Our target is a DUF6911 family protein from Pseudomonadota, or possibly one domain of it. The site is built mostly from beta strands, with a few loop and helix residues.

Target sequence: MKFLLSWVIEDKGGHTYSFNWDFLKNLLINLKNSRGSITLSIIDRETGITSLQTQAENNNYLLTLEDETEDEIDIKSYFNELGEQGQIEILGDYWDKRQVTNDYSMILDMFSQYYLTGDINRDYIK

We start from this antibody Fv: VH: EVQLQQSGAELVKPGASVKLSCKASGYIFTNFHMHWVKQRPGRGLEWIGRINVLLDIVKYNEKFKSKATLTVDKPSSTAYMQLSSLTSEDSAVYYCARLTLGEYSGMRYWGQGTTLTVSS VL: QAVVTQESALTTSPGETVTLTCRSSTGAITTGTKVNWVQEKPDHLFTGLIGGKNNRLPGVPARFSGSLIGNKAALTITGAQTEDEAIYFCALLLGYPWVFGGGTKLTVL

Modelled complex:
């Protein structure tokens, strides 16, 4: 698997094709109490999860993924059907609060799974 | 506030090429895909394709695969569409549109459109 | 390639409920089909109304709702207003490409 890691944190961004887990983990730590996004993509993959992304503001996290099949691209996200209804602004856009989590450990775990295996647990992904 | 600002109207001759632009603001440009749509009077709307802004990977409607080329310039948050070998059938209004991701995926934000006239 | 069909024109009055429909030539529209409804007002002003699984997009007035009726997608305007006079397009995705309908011109008199 060939990765591209891209980030924007507090208006400072970068990308790299060469990194280890500790580098990615440190970017995720830097999102705590900050605003920005981190995107991890598998660039030599044509089907399956080609991209995993988190967008964050004030310790509120979106988690989205791009799932490609031969005939379609499906964009899915974390969604808690039992969550609080309403809207919240993250990075200049409005989102359903049920798409938003404050569970940083879950975000870290999903990026760890994707980094190690190229897939994630989809229990809360819709 | 999310905004998509498109380049101005174009008048071009058959056989030429043109490059249309769409400047994005109010969001992180690389977090979303950019879509392009063609509108001709009486013909409705046609989806041309979309570009994954981060990866520079394009999915085209097969009808437009030899006509359109989608690119981005990440530093300027600008998407481009080049149209080649222009004919009168290419005269239309062209839009960029950003899809919202997740459960509420939709074509929420549209540019104002660029009118292209191909005339001898 | 699917053909997406909409009513060419509908007329309603302020305060009335009106339903616009959208169907595909290649099959039924189901809860798994991605359906978008967009509004075009004069001078090419496009705004998304409905996306995802018939969800009203943030900031869209509550009088707009998306649904499935039989094998068709539907956009309902409950209590139409004069500013709702516009052209309404649906777009369907069952696999690429996105396919737009021909648009419905809604007149509010």
């Amino acid at each position: 698997m060939k990765f591209l890691l891209s980030w924007v944190i507090e208006d400072k961004g970068g990308h790299t094709y060469s990194f280890n887990w500790d580098f990615l983990k440190n970017l995720l730590i830097n999102l705590k109490n900050s605003r920005g996004s981190i995107t991890l993509s598998i660039i030599d993959r044509e089907t399956g999860i080609t991209s995993l992304q988190t967008q964050a503001e004030n310790n509120n996290y979106l988690l989205t993924l791009e799932d490609e099949t031969e005939d379609e691209i499906d964009i899915k996200s974390y969604f808690n059907e039992l969550g609080e209804q309403g809207q919240i602004e993250i990075l200049g856009d409005y989102w359903d609060k049920r798409q938003v989590t404050n569970d940083y450990s879950m975000i870290l775990d999903m990026f760890s799974q994707y980094y190690l295996t190229g897939d994630i647990n989809r229990d809360y992904i819709k | 506030e999310v905004q998509l600002q498109q380049s101005g109207a174009e008048l071009v001759k058959p056989g030429a090429s043109v490059k249309l632009s769409c400047k994005a603001s109010g969001y992180i440009f690389t977090n979303f895909h950019m879509h392009w749509v063609k509108q001709r009077p009486g013909r409705g709307l046609e989806w041309i394709g979309r570009i994954n802004v981060l990866l520079d990977i394009v999915k085209y409607n097969e009808k437009f695969k030899s006509k359109a080329t989608l690119t981005v310039d990440k530093p300027s948050s600008t998407a481009y569409m080049q149209l080649s070998s222009l004919t009168s059938e290419d005269s239309a209004v062209y839009y960029c549109a950003r899809l919202t991701l997740g459960e509420y995926s939709g074509m929420r934000y549209w540019g104002q459109g660029t009118t292209l006239t191909v005339s001898s | 390639q699917a053909v997406v069909t909409q009513e060419s024109a509908l007329t309603t009055s302020p305060g009335e409920t009106v339903t616009l429909t959208c169907r595909s030539s290649t099959g039924a529209i189901t809860t798994g089909t991605k359906v978008n409804w967009v509004q075009e007002k004069p001078d090419h002003l496009f705004t998304g109304l409905i996306g995802g699984k018939n969800n009203r997009l943030p900031g869209v007035p509550a009088r707009f709702s998306g649904s499935l009726i039989g094998n068709k997608a539907a956009l309902t305007i409950t209590g139409a207003q004069t500013e709702d006079e516009a052209i309404y397009f649906c777009a369907l995705l069952l696999g690429y490409p996105w396919v737009f309908g021909g648009g419905t011109k809604l007149t509010v008199l």

HC and LC mark residues of the antibody's heavy and light chains, each numbered sequentially, and unmarked residues belong to the target. Each round mutates the running best and is compared with it. All the structures and binding effects we discuss come from computation, and none from measurement.

## Round 1

We begin with HC G26P/N31I and LC P58L. HC G26 grazes L91 and G92, HC N31 hydrogen-bonds to S37, Q53 and Q55, and LC P58 rests on Y94.

The set is predicted to be strongly deleterious, and we drop it. The pose shifts: HC P26 has no steady partner, HC I31 meets V8, and LC L58 moves to G92 and D93. Packing on W95 is lost too. Isoleucine cannot reproduce asparagine's side-chain hydrogen bonds, which may contribute.

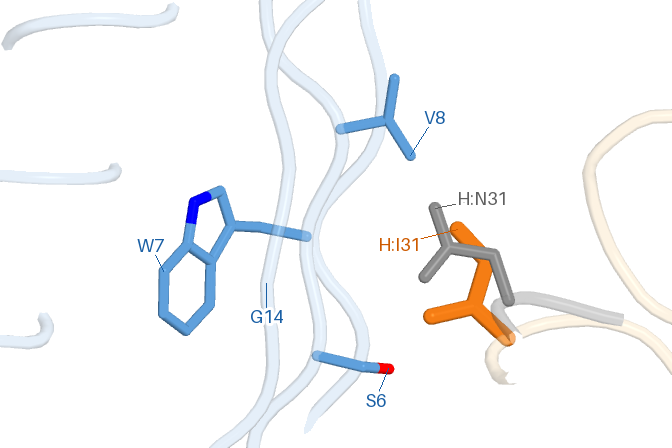
HC N31I near S6, V8 and G14, with the old binder overlaid on the new pose; old side chains are gray, new ones orange and target residues blue. Throughout, dashed lines are the polar contacts of just the one model drawn; the text follows the consensus of the predictions, so the two can differ.

## Round 2

Next comes HC Y27F/I28L/Y109F. HC Y27 brushes L91, HC I28 packs against V8 and G36, and HC Y109 hydrogen-bonds to D93.

Predicted binding is badly impaired, so the starting design stays. HC L28 adds L91 to its contacts, but HC F27 has no steady contact and HC F32 leaves W95. HC F109 lacks the hydroxyl that bonded to D93, a plausible cost.

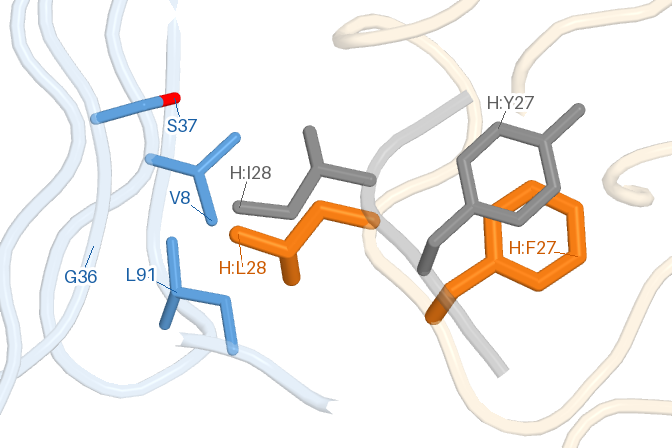
HC I28L/Y27F beside V8, G36, S37 and L91.

## Round 3

In CDR-H3 we try HC E103P/Y104F. HC E103 lies against F79, while HC Y104 hydrogen-bonds to D96 and R98 and packs on D96 and Q99.

This pair is predicted to improve binding and becomes the running best. HC P103 contacts F79 and Q99, and HC F104 contacts F79 and D96. Nonpolar rings around F79 may be worth more than the lost hydrogen bonds, and proline may steady the loop.

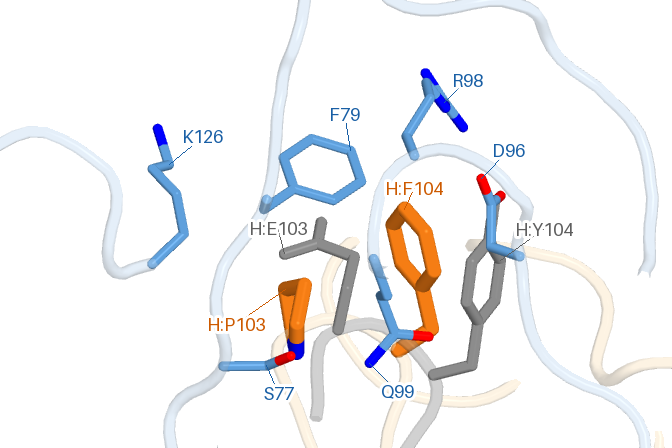
HC E103P/Y104F with F79, D96, R98 and Q99.

## Round 4

Now we make HC N31A/N52Y. HC N31 bonds to S37, Q53 and Q55, and HC N52 only skims E66 in this model.

The prediction is strongly deleterious, and neither mutation is kept. HC A31 hardly reaches its old partners, and HC Y52 merely grazes T39, S51 and E66. The likely problem is that polar contacts disappear with nothing firm in their place.

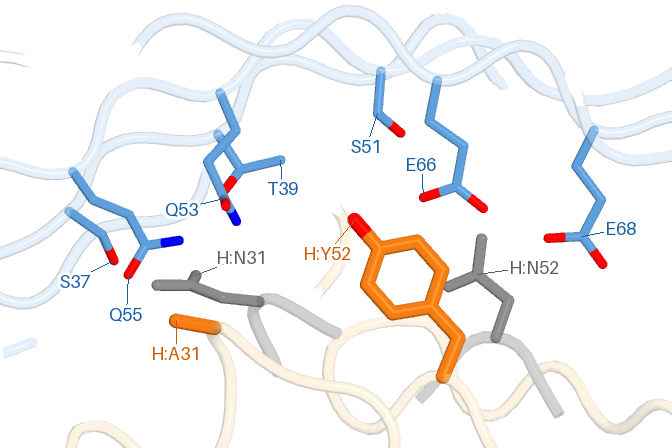
HC N31A/N52Y facing S37, Q53, Q55 and E66.

## Round 5

Here we combine HC I28N with LC P58M/Y96K. HC I28 touches V8, G36 and L91, and LC P58 touches Y94. LC Y96 packs on D71 and E72 and shares a backbone hydrogen bond with D71.

Together they are predicted to impair binding severely, so we discard them. HC N28 bonds to S37 and LC M58 spans Q87, D93 and Y94, but LC K96 scarcely meets D71. Its charge apparently does not compensate for the lost packing and backbone bond, despite the acidic surroundings.

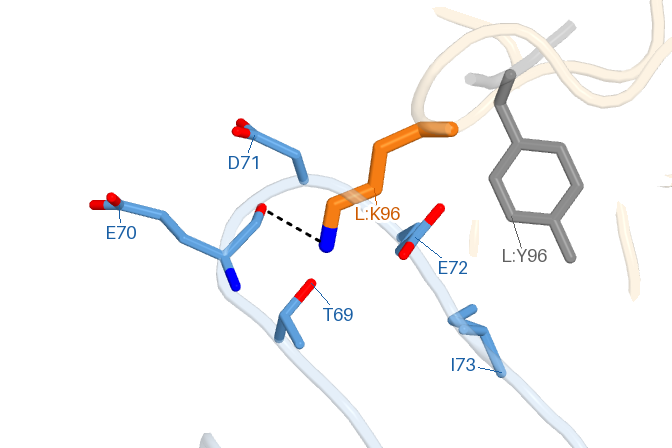
LC Y96K alongside D71, E72 and I73.

## Round 6

We turn to HC S105L and LC L57F/P97E. None of the original residues has a steady target contact.

The combination is predicted to be beneficial, and all three go forward. Only HC L105 touches the target, at the hydrophobic I75. Elsewhere, HC R108 gains a hydrogen bond to the Y94 backbone, and LC P58 adds Q87 and W95. The benefit could be direct packing or an indirect adjustment of the loops.

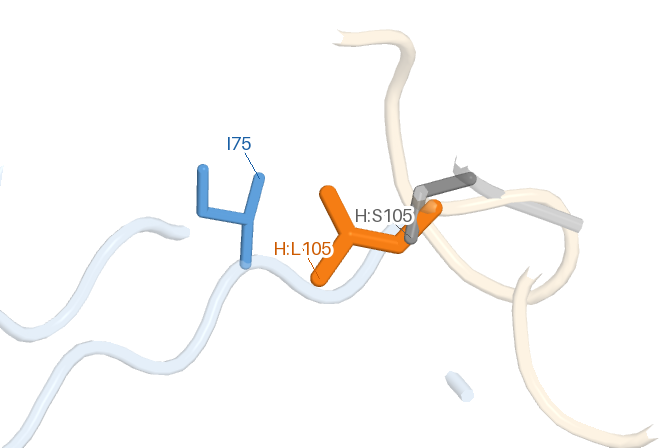
HC S105L next to I75.

## Round 7

Consider HC N31L/P103I/F104L. HC N31 holds its polar network, HC P103 sits on F79, and HC F104 covers F79, D96 and Q99.

We get a large predicted impairment and keep the running best. HC L31 packs against the same neighbors without hydrogen bonds. HC I103 touches F79 and Q99, but HC L104 leaves F79, and HC G102 loses its backbone bond to I75. Greasiness alone seems a poor substitute for polar groups or a flat ring.

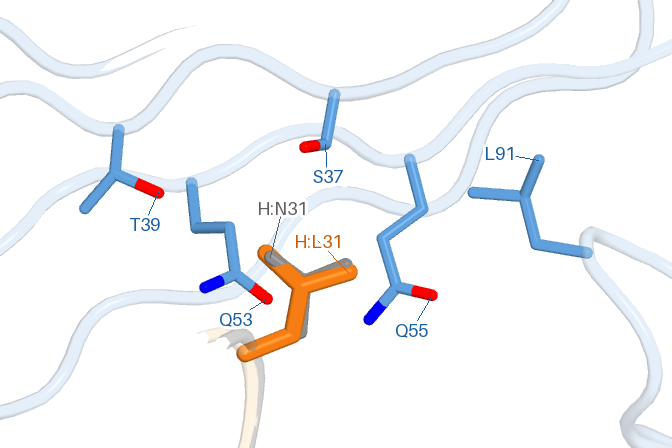
HC N31L among S37, Q53 and Q55.

## Round 8

With HC F104Y/R108D, we restore a tyrosine and reverse a charge. HC F104 packs on F79, D96 and Q99, while HC R108 forms a salt bridge with D93 and bonds to the Y94 backbone.

These mutations are predicted to be highly deleterious and are set aside. HC Y104 bonds to D96, but both it and HC P103 lose F79. HC D108 has no steady contact and may be repelled by D93.

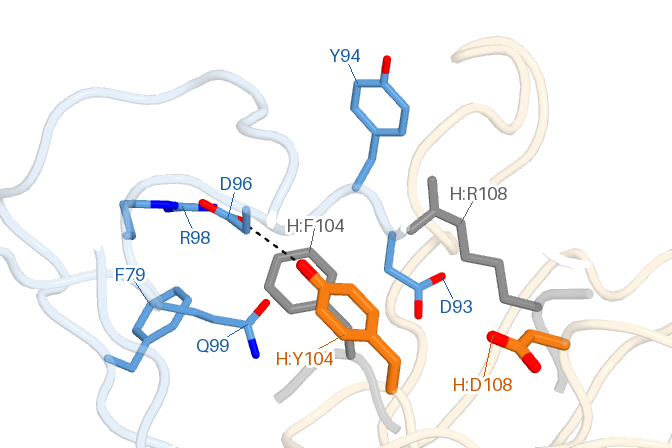
HC F104Y/R108D with F79, D93, Y94 and D96.

## Round 9

Next are HC R50F/L101F and LC K53T. HC R50 forms a salt bridge with E68. HC L101 packs on T64 and W95, with a backbone bond to Q99, and LC K53 has no steady contact.

Binding is predicted to improve, making this our running best. HC F50 trades the salt bridge for packing on I73. HC F101 keeps the leucine's contacts and adds I75 and S77, while LC T53 stays uninvolved. The rings probably cover this partly hydrophobic surface more fully, though we cannot apportion the credit.

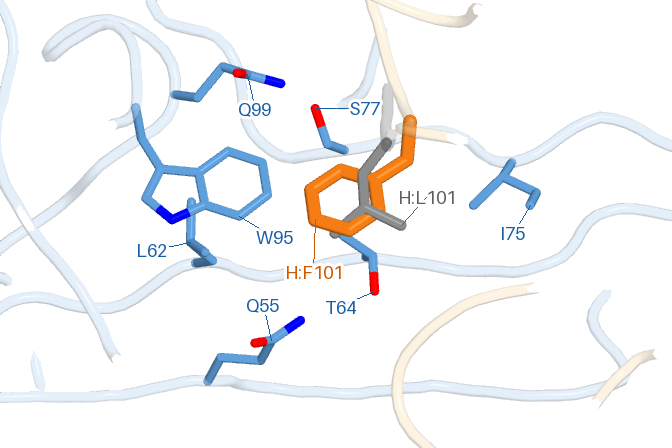
HC L101F amid T64, I75, S77, W95 and Q99.

## Round 10

We now test HC P103F/F104M. HC P103 contacts F79 and K126, and HC F104 contacts F79, D96 and Q99.

The pair is predicted to impair binding greatly and goes no further. HC F103 retains only F79 and HC M104 only D96, while HC N52 loses its bond to E66. Moving the ring one position along apparently fails to reproduce the fit.

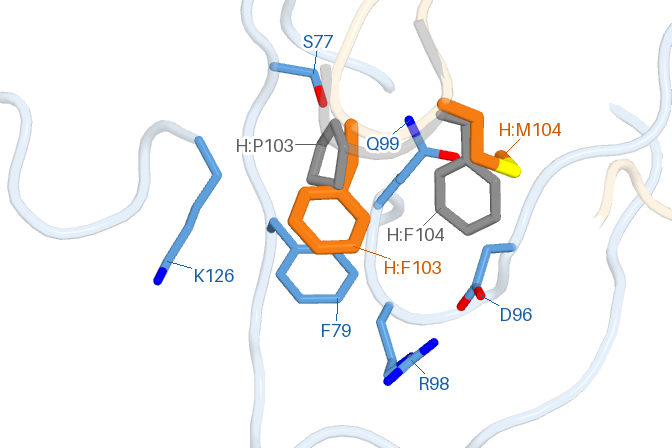
HC P103F/F104M near F79, D96, Q99 and K126.

## Round 11

This round brings HC F50L/F101W/G102M. HC F50 rests on I73, and HC F101 contacts T64, I75, S77, W95 and Q99. HC G102 pairs backbone to backbone with I75.

The predicted effect is strongly deleterious, so nothing is retained. The pose shifts, HC L50 loses I73, and HC W101 gives up S77 and Q99. HC M102 makes a backbone bond to Q99 in place of I75. Added bulk in CDR-H3 may unseat the loop.

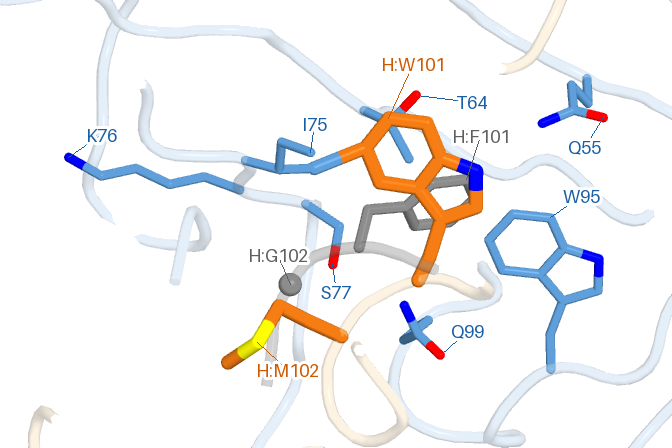
HC F101W/G102M with T64, I75, W95 and Q99.

## Round 12

Now take HC I28V/L55F. HC I28 lies against V8 and G36, and HC L55 against S41.

This variant is predicted to be strongly deleterious, and we leave it behind. Its modelled placement is too uncertain to read, so contacts cannot explain the result.

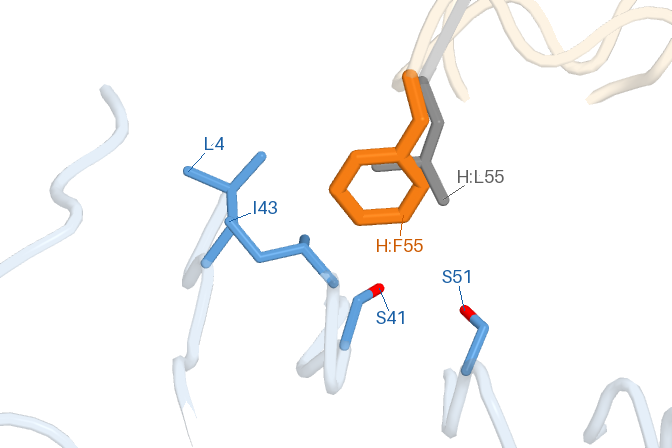
HC L55F with L4, S41, I43 and S51.

## Round 13

We try HC G102K/Y109F. HC G102 has its backbone bond to I75, and HC Y109 both packs on D93 and hydrogen-bonds to it.

Predicted binding is impaired, and the running best stands. HC K102 keeps the I75 bond and gains several contacts, including a salt bridge with D74. But HC F109 hardly touches D93, HC F101 loses its Q99 bond, and HC P103 leaves K126. Those losses seem to outweigh the gains.

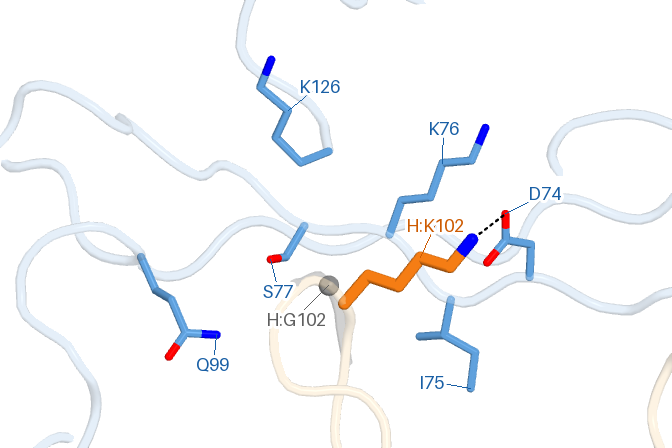
HC G102K beside D74, I75, K76 and S77.

## Round 14

Here HC G102K is paired with LC P58Q. The glycine bonds to the I75 backbone, and the proline packs on Q87, Y94 and W95.

A large impairment is predicted, so we keep neither. This time HC K102 only brushes Q99, with no I75 bond or salt bridge, and LC Q58 loses W95. The lysine's contacts appear to depend on context, and losing both backbone pairing and packing may be costly.

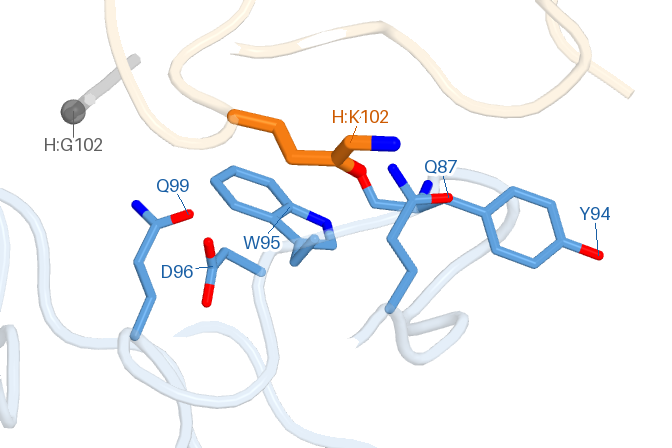
HC G102K with W95, D96 and Q99, the old binder overlaid on the new pose.

## Round 15

We make HC N31I/N52D and LC G95D. HC N31 bonds to S37, Q53 and Q55, HC N52 bonds to E66, and LC G95 grazes D71, E72 and I73.

The set is predicted to be severely deleterious and is dropped. The pose shifts, HC I31 trades its hydrogen bonds for packing on V8, G36, S37 and L91, and neither aspartate finds a steady partner. Repulsion from nearby acidic target residues is a likely contributor.

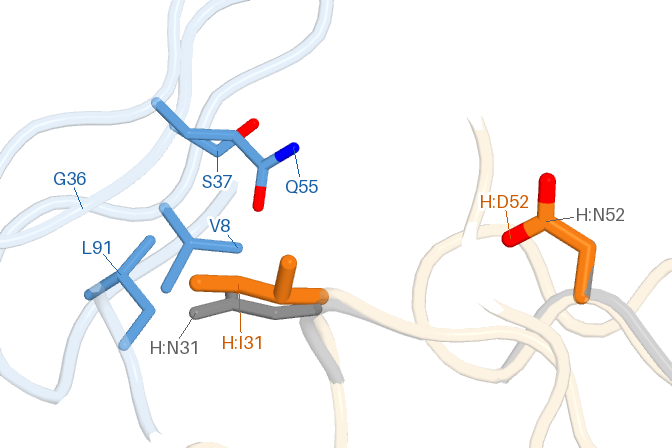
HC N31I/N52D with V8, G36, S37, Q55 and L91, the old binder overlaid on the new pose.

## What the target wants

The best design comes from round 9 and carries HC R50F/L101F/E103P/Y104F/S105L and LC K53T/L57F/P97E. It is predicted to bind far better than the start, with a confidently modelled interface.

Its sequence: VH: EVQLQQSGAELVKPGASVKLSCKASGYIFTNFHMHWVKQRPGRGLEWIGFINVLLDIVKYNEKFKSKATLTVDKPSSTAYMQLSSLTSEDSAVYYCARLTFGPFLGMRYWGQGTTLTVSS VL: QAVVTQESALTTSPGETVTLTCRSSTGAITTGTKVNWVQEKPDHLFTGLIGGTNNRFPGVPARFSGSLIGNKAALTITGAQTEDEAIYFCALLLGYEWVFGGGTKLTVL

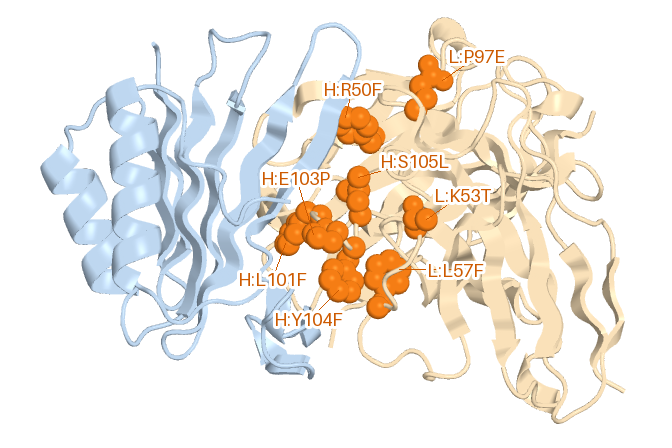
The final complex, with the target pale blue, the binder pale orange and side chains that differ from the start as orange spheres.

Because mutations always came in groups, our preferences for individual positions are inferences. The predictions favor nonpolar rings over the target's hydrophobic residues: HC F50 on I73, HC F101 between I75 and W95, HC P103 and HC F104 on F79, and LC P58 on Y94 and W95. They also favor keeping HC I28 against V8, and HC G102 for backbone pairing with I75.

Polar patches appear to want matching partners: HC N31 for S37, Q53 and Q55, HC H33 and HC N52 for E66, and HC R98, HC R108 and HC Y109 for D93.

The predictions argue against nonpolar replacements at HC 31, removing the hydroxyl at HC 109, adding bulk at HC 102, and placing aspartate opposite the target's acidic residues.